# A nanobody against a bacterial thiamine biosynthesis protein

An arginine, long and positively charged, projected from a strand of the target, a bacterial thiamine biosynthesis protein. Beyond it ran a stretch rich in proline and glycine, next to a helix bearing acidic side chains. All structures and binding effects described here were computed, and none was measured.

Target sequence: MRAIVVNGRAMPIPGGGCVADLVEALGHTGKRIAVELNGDIVPRGRYRDVALNAGDHIEIVIAVGGG

Starting nanobody: QVQLQESGGGLVMTGGSLRLSCAVSGRTFNIVIYAWFRQAPGKEREFVSGMTSSGSLTYSADSVKDRFTISRDKTKNTVYLQMNSLKPEDTAVYYCAAWSASPAGGSGTLLIESYWGQGTQVTVSS

The two are predicted to dock like this:
């Protein structure tokens, strides 16, 4: 089984199975984004160090506005 | 808004090879993942192989990773599954699937959607 839940929808775990692979697949690299894995913020510097496992819940938010 | 059409299934002998094709049409620019799934009689649908739309990552279920290869021809908008060293347990309906990710208005949230083909039968005989 290789499914995760991203923003409330099931999808397969991409590639080597780390947060960086997911962010790359979604096309949002280097931008102001927030990534939560099972309720915990994943800092951008840790994307390659944090594994995804089947059933993980990920929330991705793109920064909106300033201020 | 994405249509997927599989082809290339059929009857093949154990040890043989087959290449499945999946023609992708519609609003494809937001697709982030393509995948193949299969469903054998009396079993749940299972993941076979997947790739990012860019092609940067490909990955397969352990049961097929040495024998099956997913690929994509970007100019033809076609996804392939090359199946080698086929075994009777590979007998199943094979489904092409895709996931899209798009902005959901002004909230900064991504909307994830999935799309599925109708399937193509692969039968492996001894």
């Amino acid at each position: 089984m290789r499914a995760i839940v991203v923003n409330g929808r099931a999808m397969p775990i991409p590639g080597g199975g780390c947060v960086a692979d997911l962010v790359e697949a979604l096309g949002h690299t280097g931008k102001r984004i927030a990534v939560e894995l099972n309720g915990d913020i994943v800092p951008r510097g840790r994307y390659r160090d944090v594994a995804l496992n089947a059933g993980d819940h990920i929330e991705i938010v793109i920064a909106v506005g300033g201020g | 808004q994405v249509q997927l059409q599989e082809s290339g299934g059929g009857l093949v002998m154990t040890g043989g090879s087959l290449r499945l094709s999946c023609a992708v049409s519609g609003r494809t620019f937001n697709i982030v993942i393509y995948a193949w799934f299969r469903q054998a009689p009396g079993k749940e649908r299972e993941f076979v192989s997947g790739m990012t739309s860019s092609g940067s990552l490909t990955y397969s279920a352990d049961s097929v990773k040495d024998r099956f290869t997913i690929s994509r021809d970007k100019t033809k908008n076609t996804v392939y599954l090359q199946m080698n060293s086929l075994k009777p347990e590979d007998t199943a309906v094979y489904y092409c699937a895709a996931w899209s990710a798009s902005p959901a208005g002004g909230s900064g949230t991504l909307l994830i959607e999935s799309y599925w083909g109708q399937g193509t039968q692969v039968t492996v005989s001894s």

Residues are numbered sequentially along each chain, without an antibody numbering scheme. Initially the nanobody's CDR1 lay against target M11, P12, A25 and L26, its CDR2 against P14, G15 and the helix, and its CDR3 against V6, N7, R9 to P12, H28 and I62. A script chose the substitutions, all in the nanobody. Each mutant was made from, and compared with, the best design so far, called the parent.

(1) Y59E replaced a CDR2 tyrosine that rested on target P14 and G15. Predicted affinity was higher, and the mutant became the parent. The glutamate kept the P14 contact and formed a hydrogen bond with the G15 backbone. Glycine leaves its backbone accessible, which probably suited a carboxylate. Binder W99 lost its hydrogen bond to target A10, without cancelling the gain.

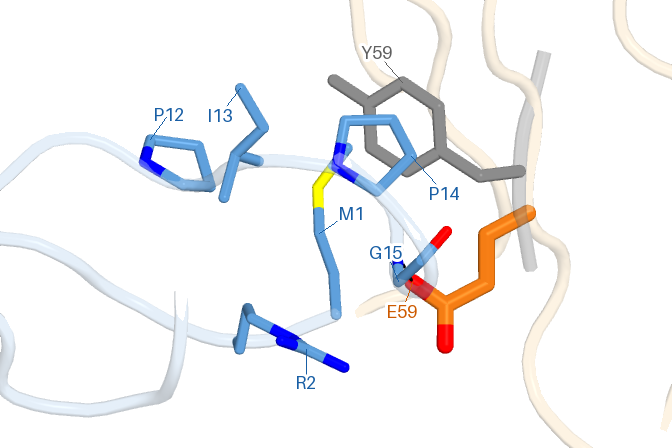
Y59E near target P14 and G15, with the old side chain gray, the new one orange and target residues blue. In every panel, a dashed line is a polar contact in that particular model; only those that persist from model to model count as bonds in the text.

(2) L57F altered a CDR2 leucine touching target P14, G17 and D21. The mutant had lower predicted affinity. The phenylalanine met G15 and G16 instead, suggesting that a rigid ring could not settle where the leucine had fitted between loop and helix.

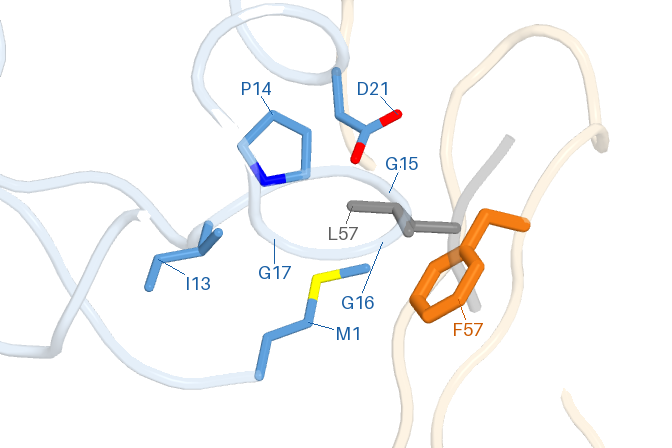
L57F beside target P14 to G17 and D21.

(3) G106T/L110Y/L111E changed CDR3, where G106 grazed target V64, L111 grazed R9, and L110 packed against L26, I60 and I62 while its backbone bonded to N7. Predicted affinity fell. Y110 exchanged L26 for H28, T106 found no lasting partner, and E111 made no salt bridge with R9. Poorer hydrophobic packing was possible, but no single substitution could be blamed.

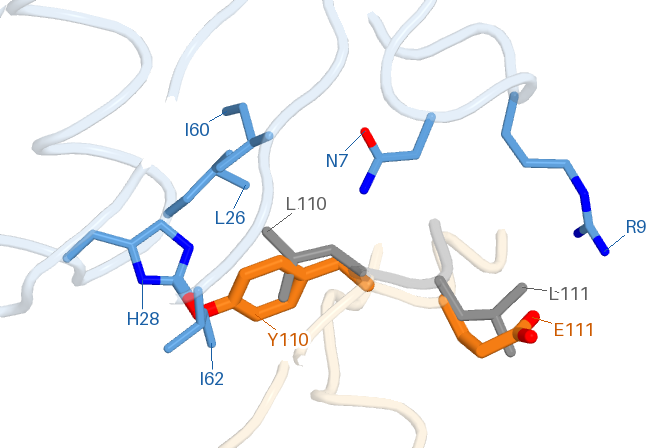
L110Y/L111E with target N7, R9, L26, H28, I60 and I62.

(4) L57E put an acid in place of the leucine contacting target P14, G17 and D21. Affinity was predicted to be lower. The glutamate touched P14 and G16 but, like the phenylalanine, lost G17 and D21. Repulsion from D21 may have contributed, although the two mutants together pointed to the value of leucine's shape.

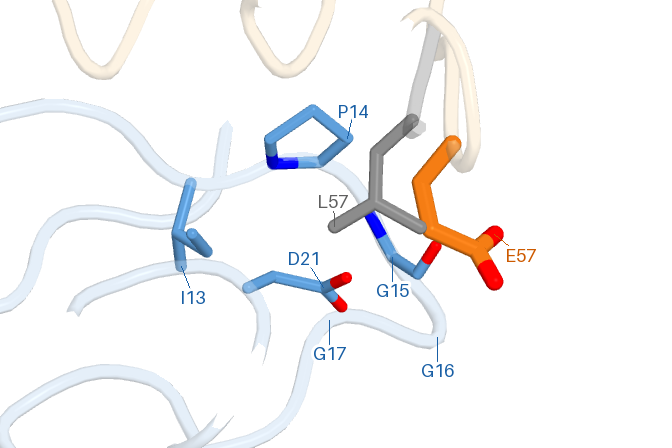
L57E beside target P14, G16, G17 and D21.

(5) I33V/L110V/S114D shortened CDR1 I33, which touched target M11, P12 and I13, and L110, which touched N7, L26, I60 and I62. It also replaced CDR3 S114, which had no regular partner. Predicted affinity rose, and all three substitutions were carried forward. V33 gave up M11, V110 kept the leucine's contacts, and D114 formed a salt bridge with target R9. That charge pair was a plausible source of the gain, though it was not added alone.

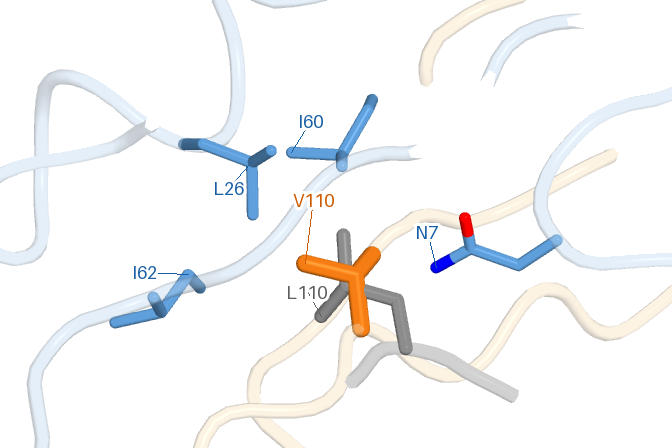
L110V with target N7, L26, I60 and I62.

(6) S54R lengthened a CDR2 serine that only brushed target E24. Predicted affinity was essentially unchanged, so the parent was retained. The arginine did form a salt bridge with E24, but the cost of desolvating and ordering a flexible side chain may have offset it.

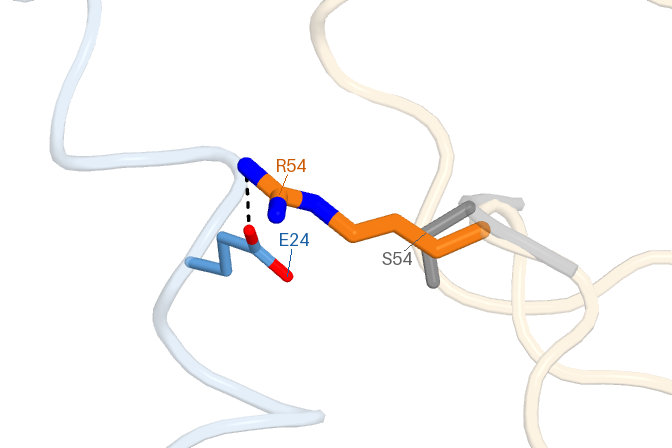
S54R beside target E24.

(7) S56R/G108L/I112D replaced S56, marginally in contact with target D21; G108, hydrogen-bonded backbone to backbone with I62; and I112, which packed against V6 and R9 and bonded to R9 through its backbone. Predicted affinity was far lower. The nanobody shifted, and R56 paired with D21 and E24. L108 reached N7, H28 and I62 without the glycine's bond, while D112 kept only packing against R9. The new salt bridges apparently could not repay the disruption of CDR3, though individual effects were unresolved.

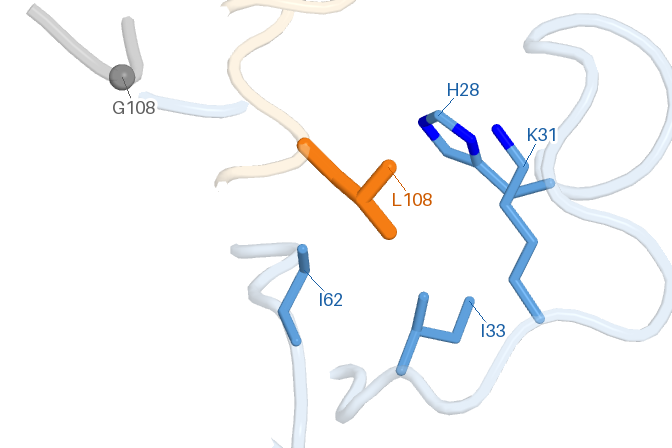
G108L near target H28, K31, I33 and I62, with the old binder laid onto the new pose.

(8) V33F enlarged the CDR1 valine lying against target P12 and I13. A large drop in predicted affinity followed. The ring kept P12 and reached M1 and P14, but lost I13. Since isoleucine and valine had both been accommodated, the space probably suited a compact, branched side chain better than an aromatic one.

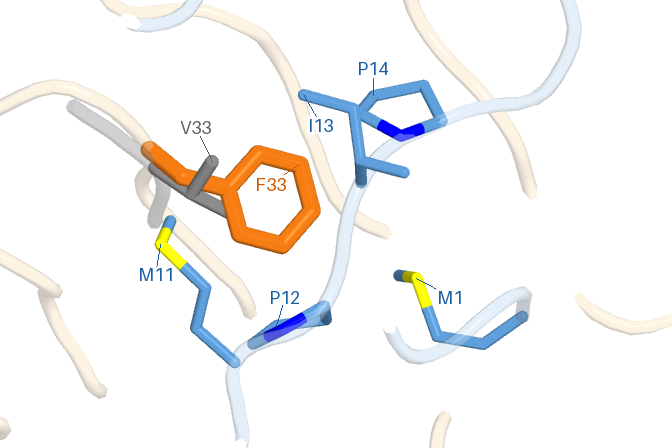
V33F with target M1 and M11 to P14.

(9) T58R changed a CDR2 threonine at the fringe of target P14. The prediction showed about the same affinity, and the threonine stayed. The arginine was equally peripheral and presumably faced solvent.

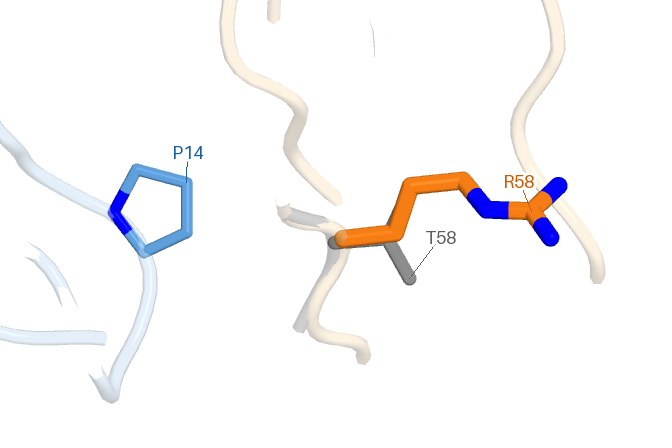
T58R near target P14.

(10) S54A removed the hydroxyl from the serine skimming target E24. Predicted affinity held level, and the parent was kept. Alanine made similarly faint contact. Together with S54R, this suggested that the side chain here mattered little.

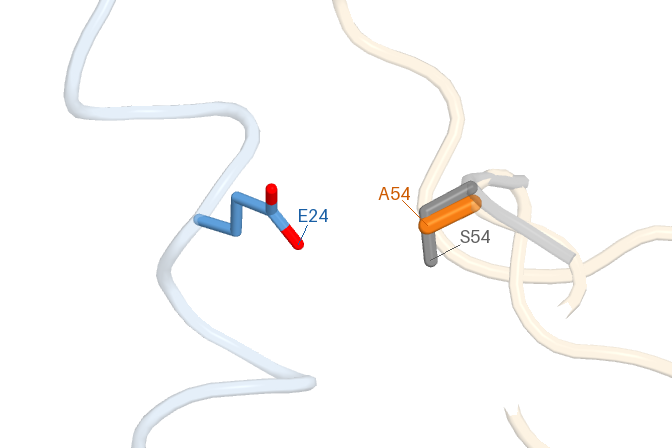
S54A beside target E24.

(11) M51W replaced a CDR2 methionine that scarcely reached target P14. This lowered predicted affinity. The tryptophan came into no firmer contact, while binder V33 lost P12 and binder L57 lost P14. Its bulk may have displaced these neighbours.

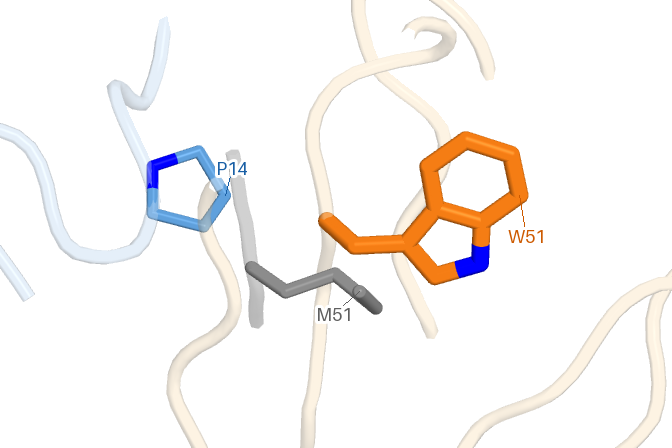
M51W near target P14.

(12) D114Y exchanged the aspartate paired with target R9 for an aromatic residue. Predicted affinity was much lower, and the complex could no longer be modelled reliably. Loss of the charge pair was a likely factor. Because serine had allowed a defined complex without that pair, the ring's bulk may also have interfered.

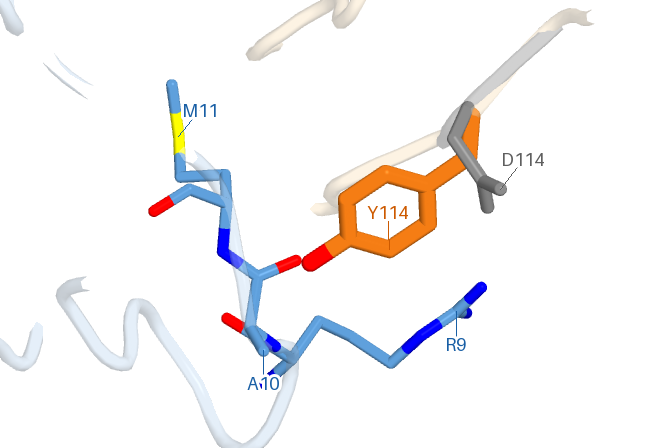
D114Y near target R9, A10 and M11, with the mutant laid onto the parent's pose.

(13) A101S/G106W/I112V altered CDR3 at A101, which rested on target L26; G106, which had no steady partner; and I112, which engaged V6 and R9. Predicted affinity fell sharply. S101 largely withdrew from L26, W106 only grazed V64, and V112 kept the isoleucine's contacts. A hydroxyl beside leucine, or lost glycine flexibility, might have been costly, but the contacts did not explain so large a fall.

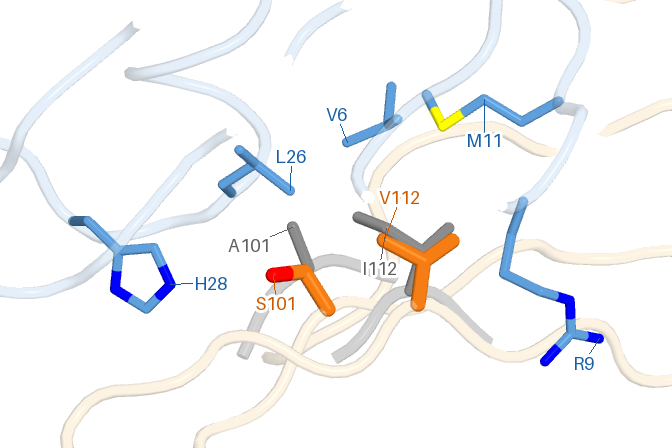
A101S/I112V with target V6, R9, M11, L26 and H28.

(14) E59Y/W99Y/V110L reversed two earlier substitutions and replaced CDR3 W99. In the parent, E59 engaged target P14 and G15, W99 covered M11 and P12 and again bonded to the A10 backbone, and V110 touched N7, L26, I60 and I62. The mutant's predicted affinity was far lower. Both tyrosines retained some packing but lacked the hydrogen bonds, and L110 kept only N7 and I60. The losses probably accumulated, in unknown proportions.

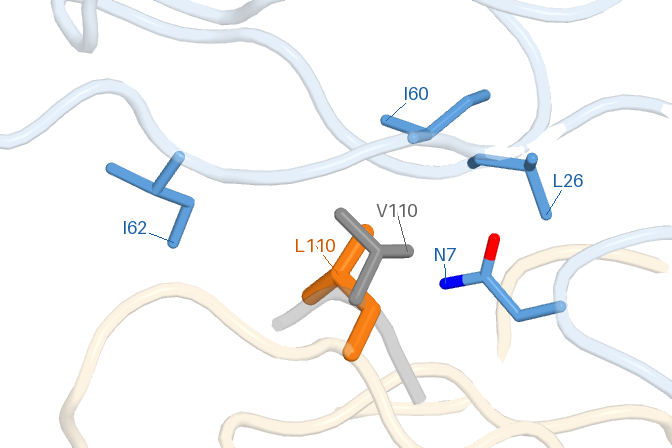
V110L with target N7, L26, I60 and I62.

(15) W99I replaced only the tryptophan that spanned target A10, M11 and P12. Predicted affinity dropped steeply, and no dependable binding geometry emerged. Isoleucine offers neither a broad ring nor a side-chain hydrogen-bond donor. The ring was probably the greater loss, since the first mutant had tolerated losing the A10 bond.

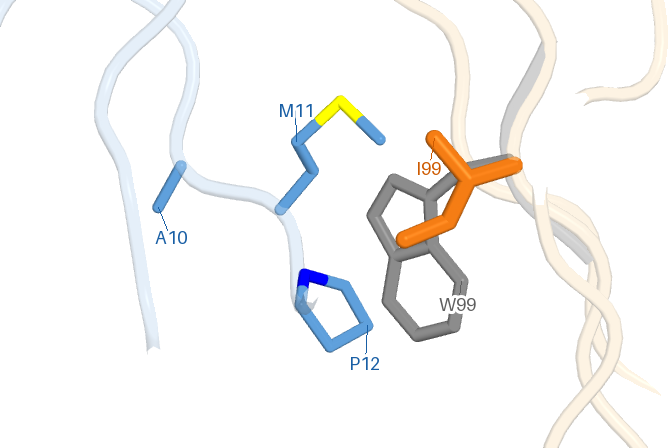
W99I near target A10, M11 and P12, with the mutant laid onto the parent's pose.

(16) F29H changed a CDR1 phenylalanine in slight contact with target A25 and H28. There was no clear change in predicted affinity, and the substitution was not kept. Histidine remained just as marginal, so the ring's polarity seemed unimportant.

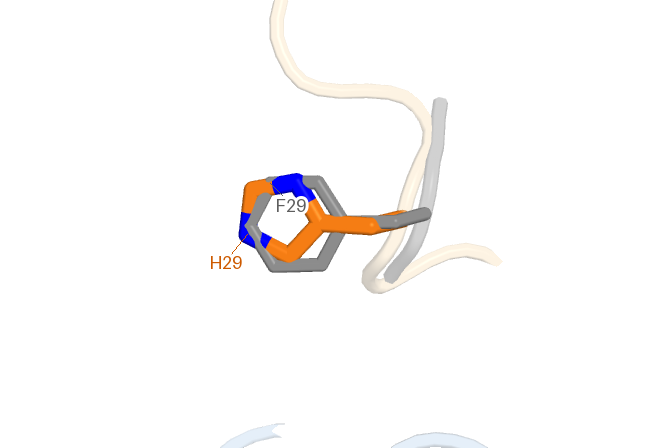
F29H, with no target residue close enough to be drawn.

(17) I31Y replaced a CDR1 isoleucine that lightly touched target A25. Affinity was predicted to be similar, leaving the parent in place. The tyrosine added no contact, consistent with a position at the rim.

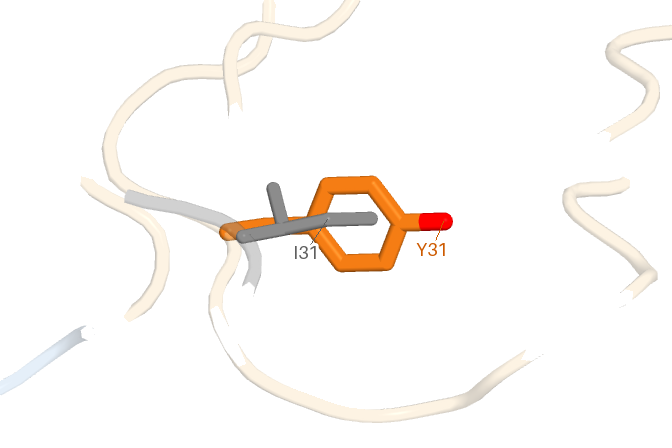
I31Y, with no target residue near enough to be shown.

(18) E113Y replaced a CDR3 glutamate that had no persistent target contact. Predicted affinity was higher, and the substitution was kept. The tyrosine packed against target P12, plausibly because aromatic faces associate well with proline rings. The nanobody also shifted: its V32 moved from target M11 and L22 to A25 and L26, and its L57 gained I13. Some of the benefit may have come from this repositioning.

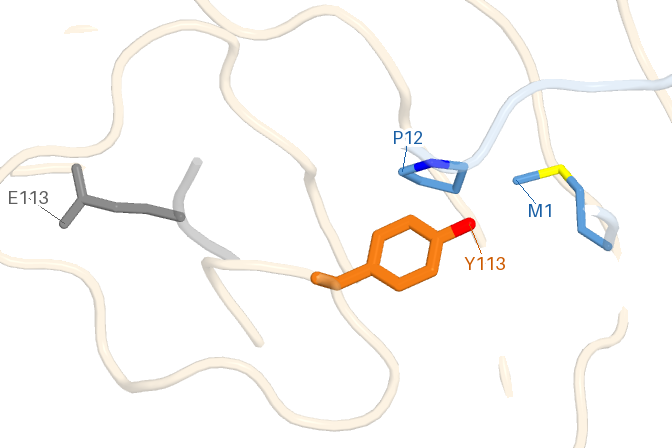
E113Y near target M1 and P12, with the old binder laid onto the new pose.

This last mutant was the best overall. It carried I33V/Y59E/L110V/E113Y/S114D, had a confidently modelled interface, and was far higher in predicted affinity than the starting nanobody.

Final nanobody: QVQLQESGGGLVMTGGSLRLSCAVSGRTFNIVVYAWFRQAPGKEREFVSGMTSSGSLTESADSVKDRFTISRDKTKNTVYLQMNSLKPEDTAVYYCAAWSASPAGGSGTVLIYDYWGQGTQVTVSS

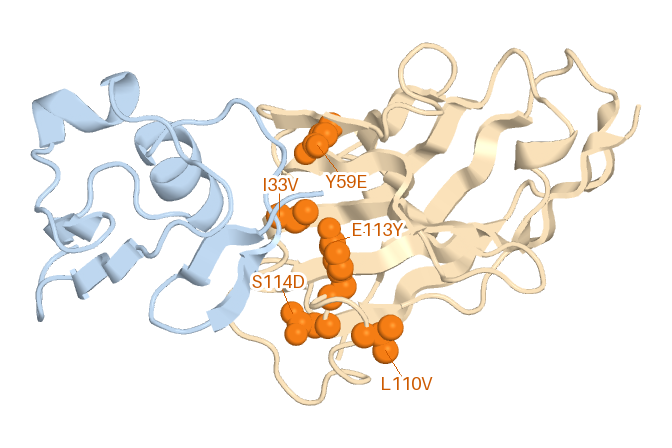
The final complex, with the target pale blue, the binder pale orange and side chains that differ from the start as orange spheres.

The predictions favored a binder centred on the target segment from R9 to G15. Target P12 was best covered by tryptophan at binder position 99, tyrosine at 113 and compact aliphatic residues at 33 and 112. Target R9 was suited by aspartate at 114, supported by P103 and the backbone of S100. In CDR2, the predictions favored glutamate at 59 for the G15 backbone and leucine at 57 between the target's loop and D21. Binder V32 supplied hydrophobic contact with A25 and L26.

The predictions argued against aromatic bulk at binder positions 33, 51, 57 and 114, an acid at 57, and loss of the tryptophan at 99. Replacing G106 or G108 also accompanied lower predicted affinity, although only in combined mutants. The substitutions tried at 29, 31, 54 and 58 made little difference, and neither mutant that added salt bridges to the target's acidic helix improved predicted affinity.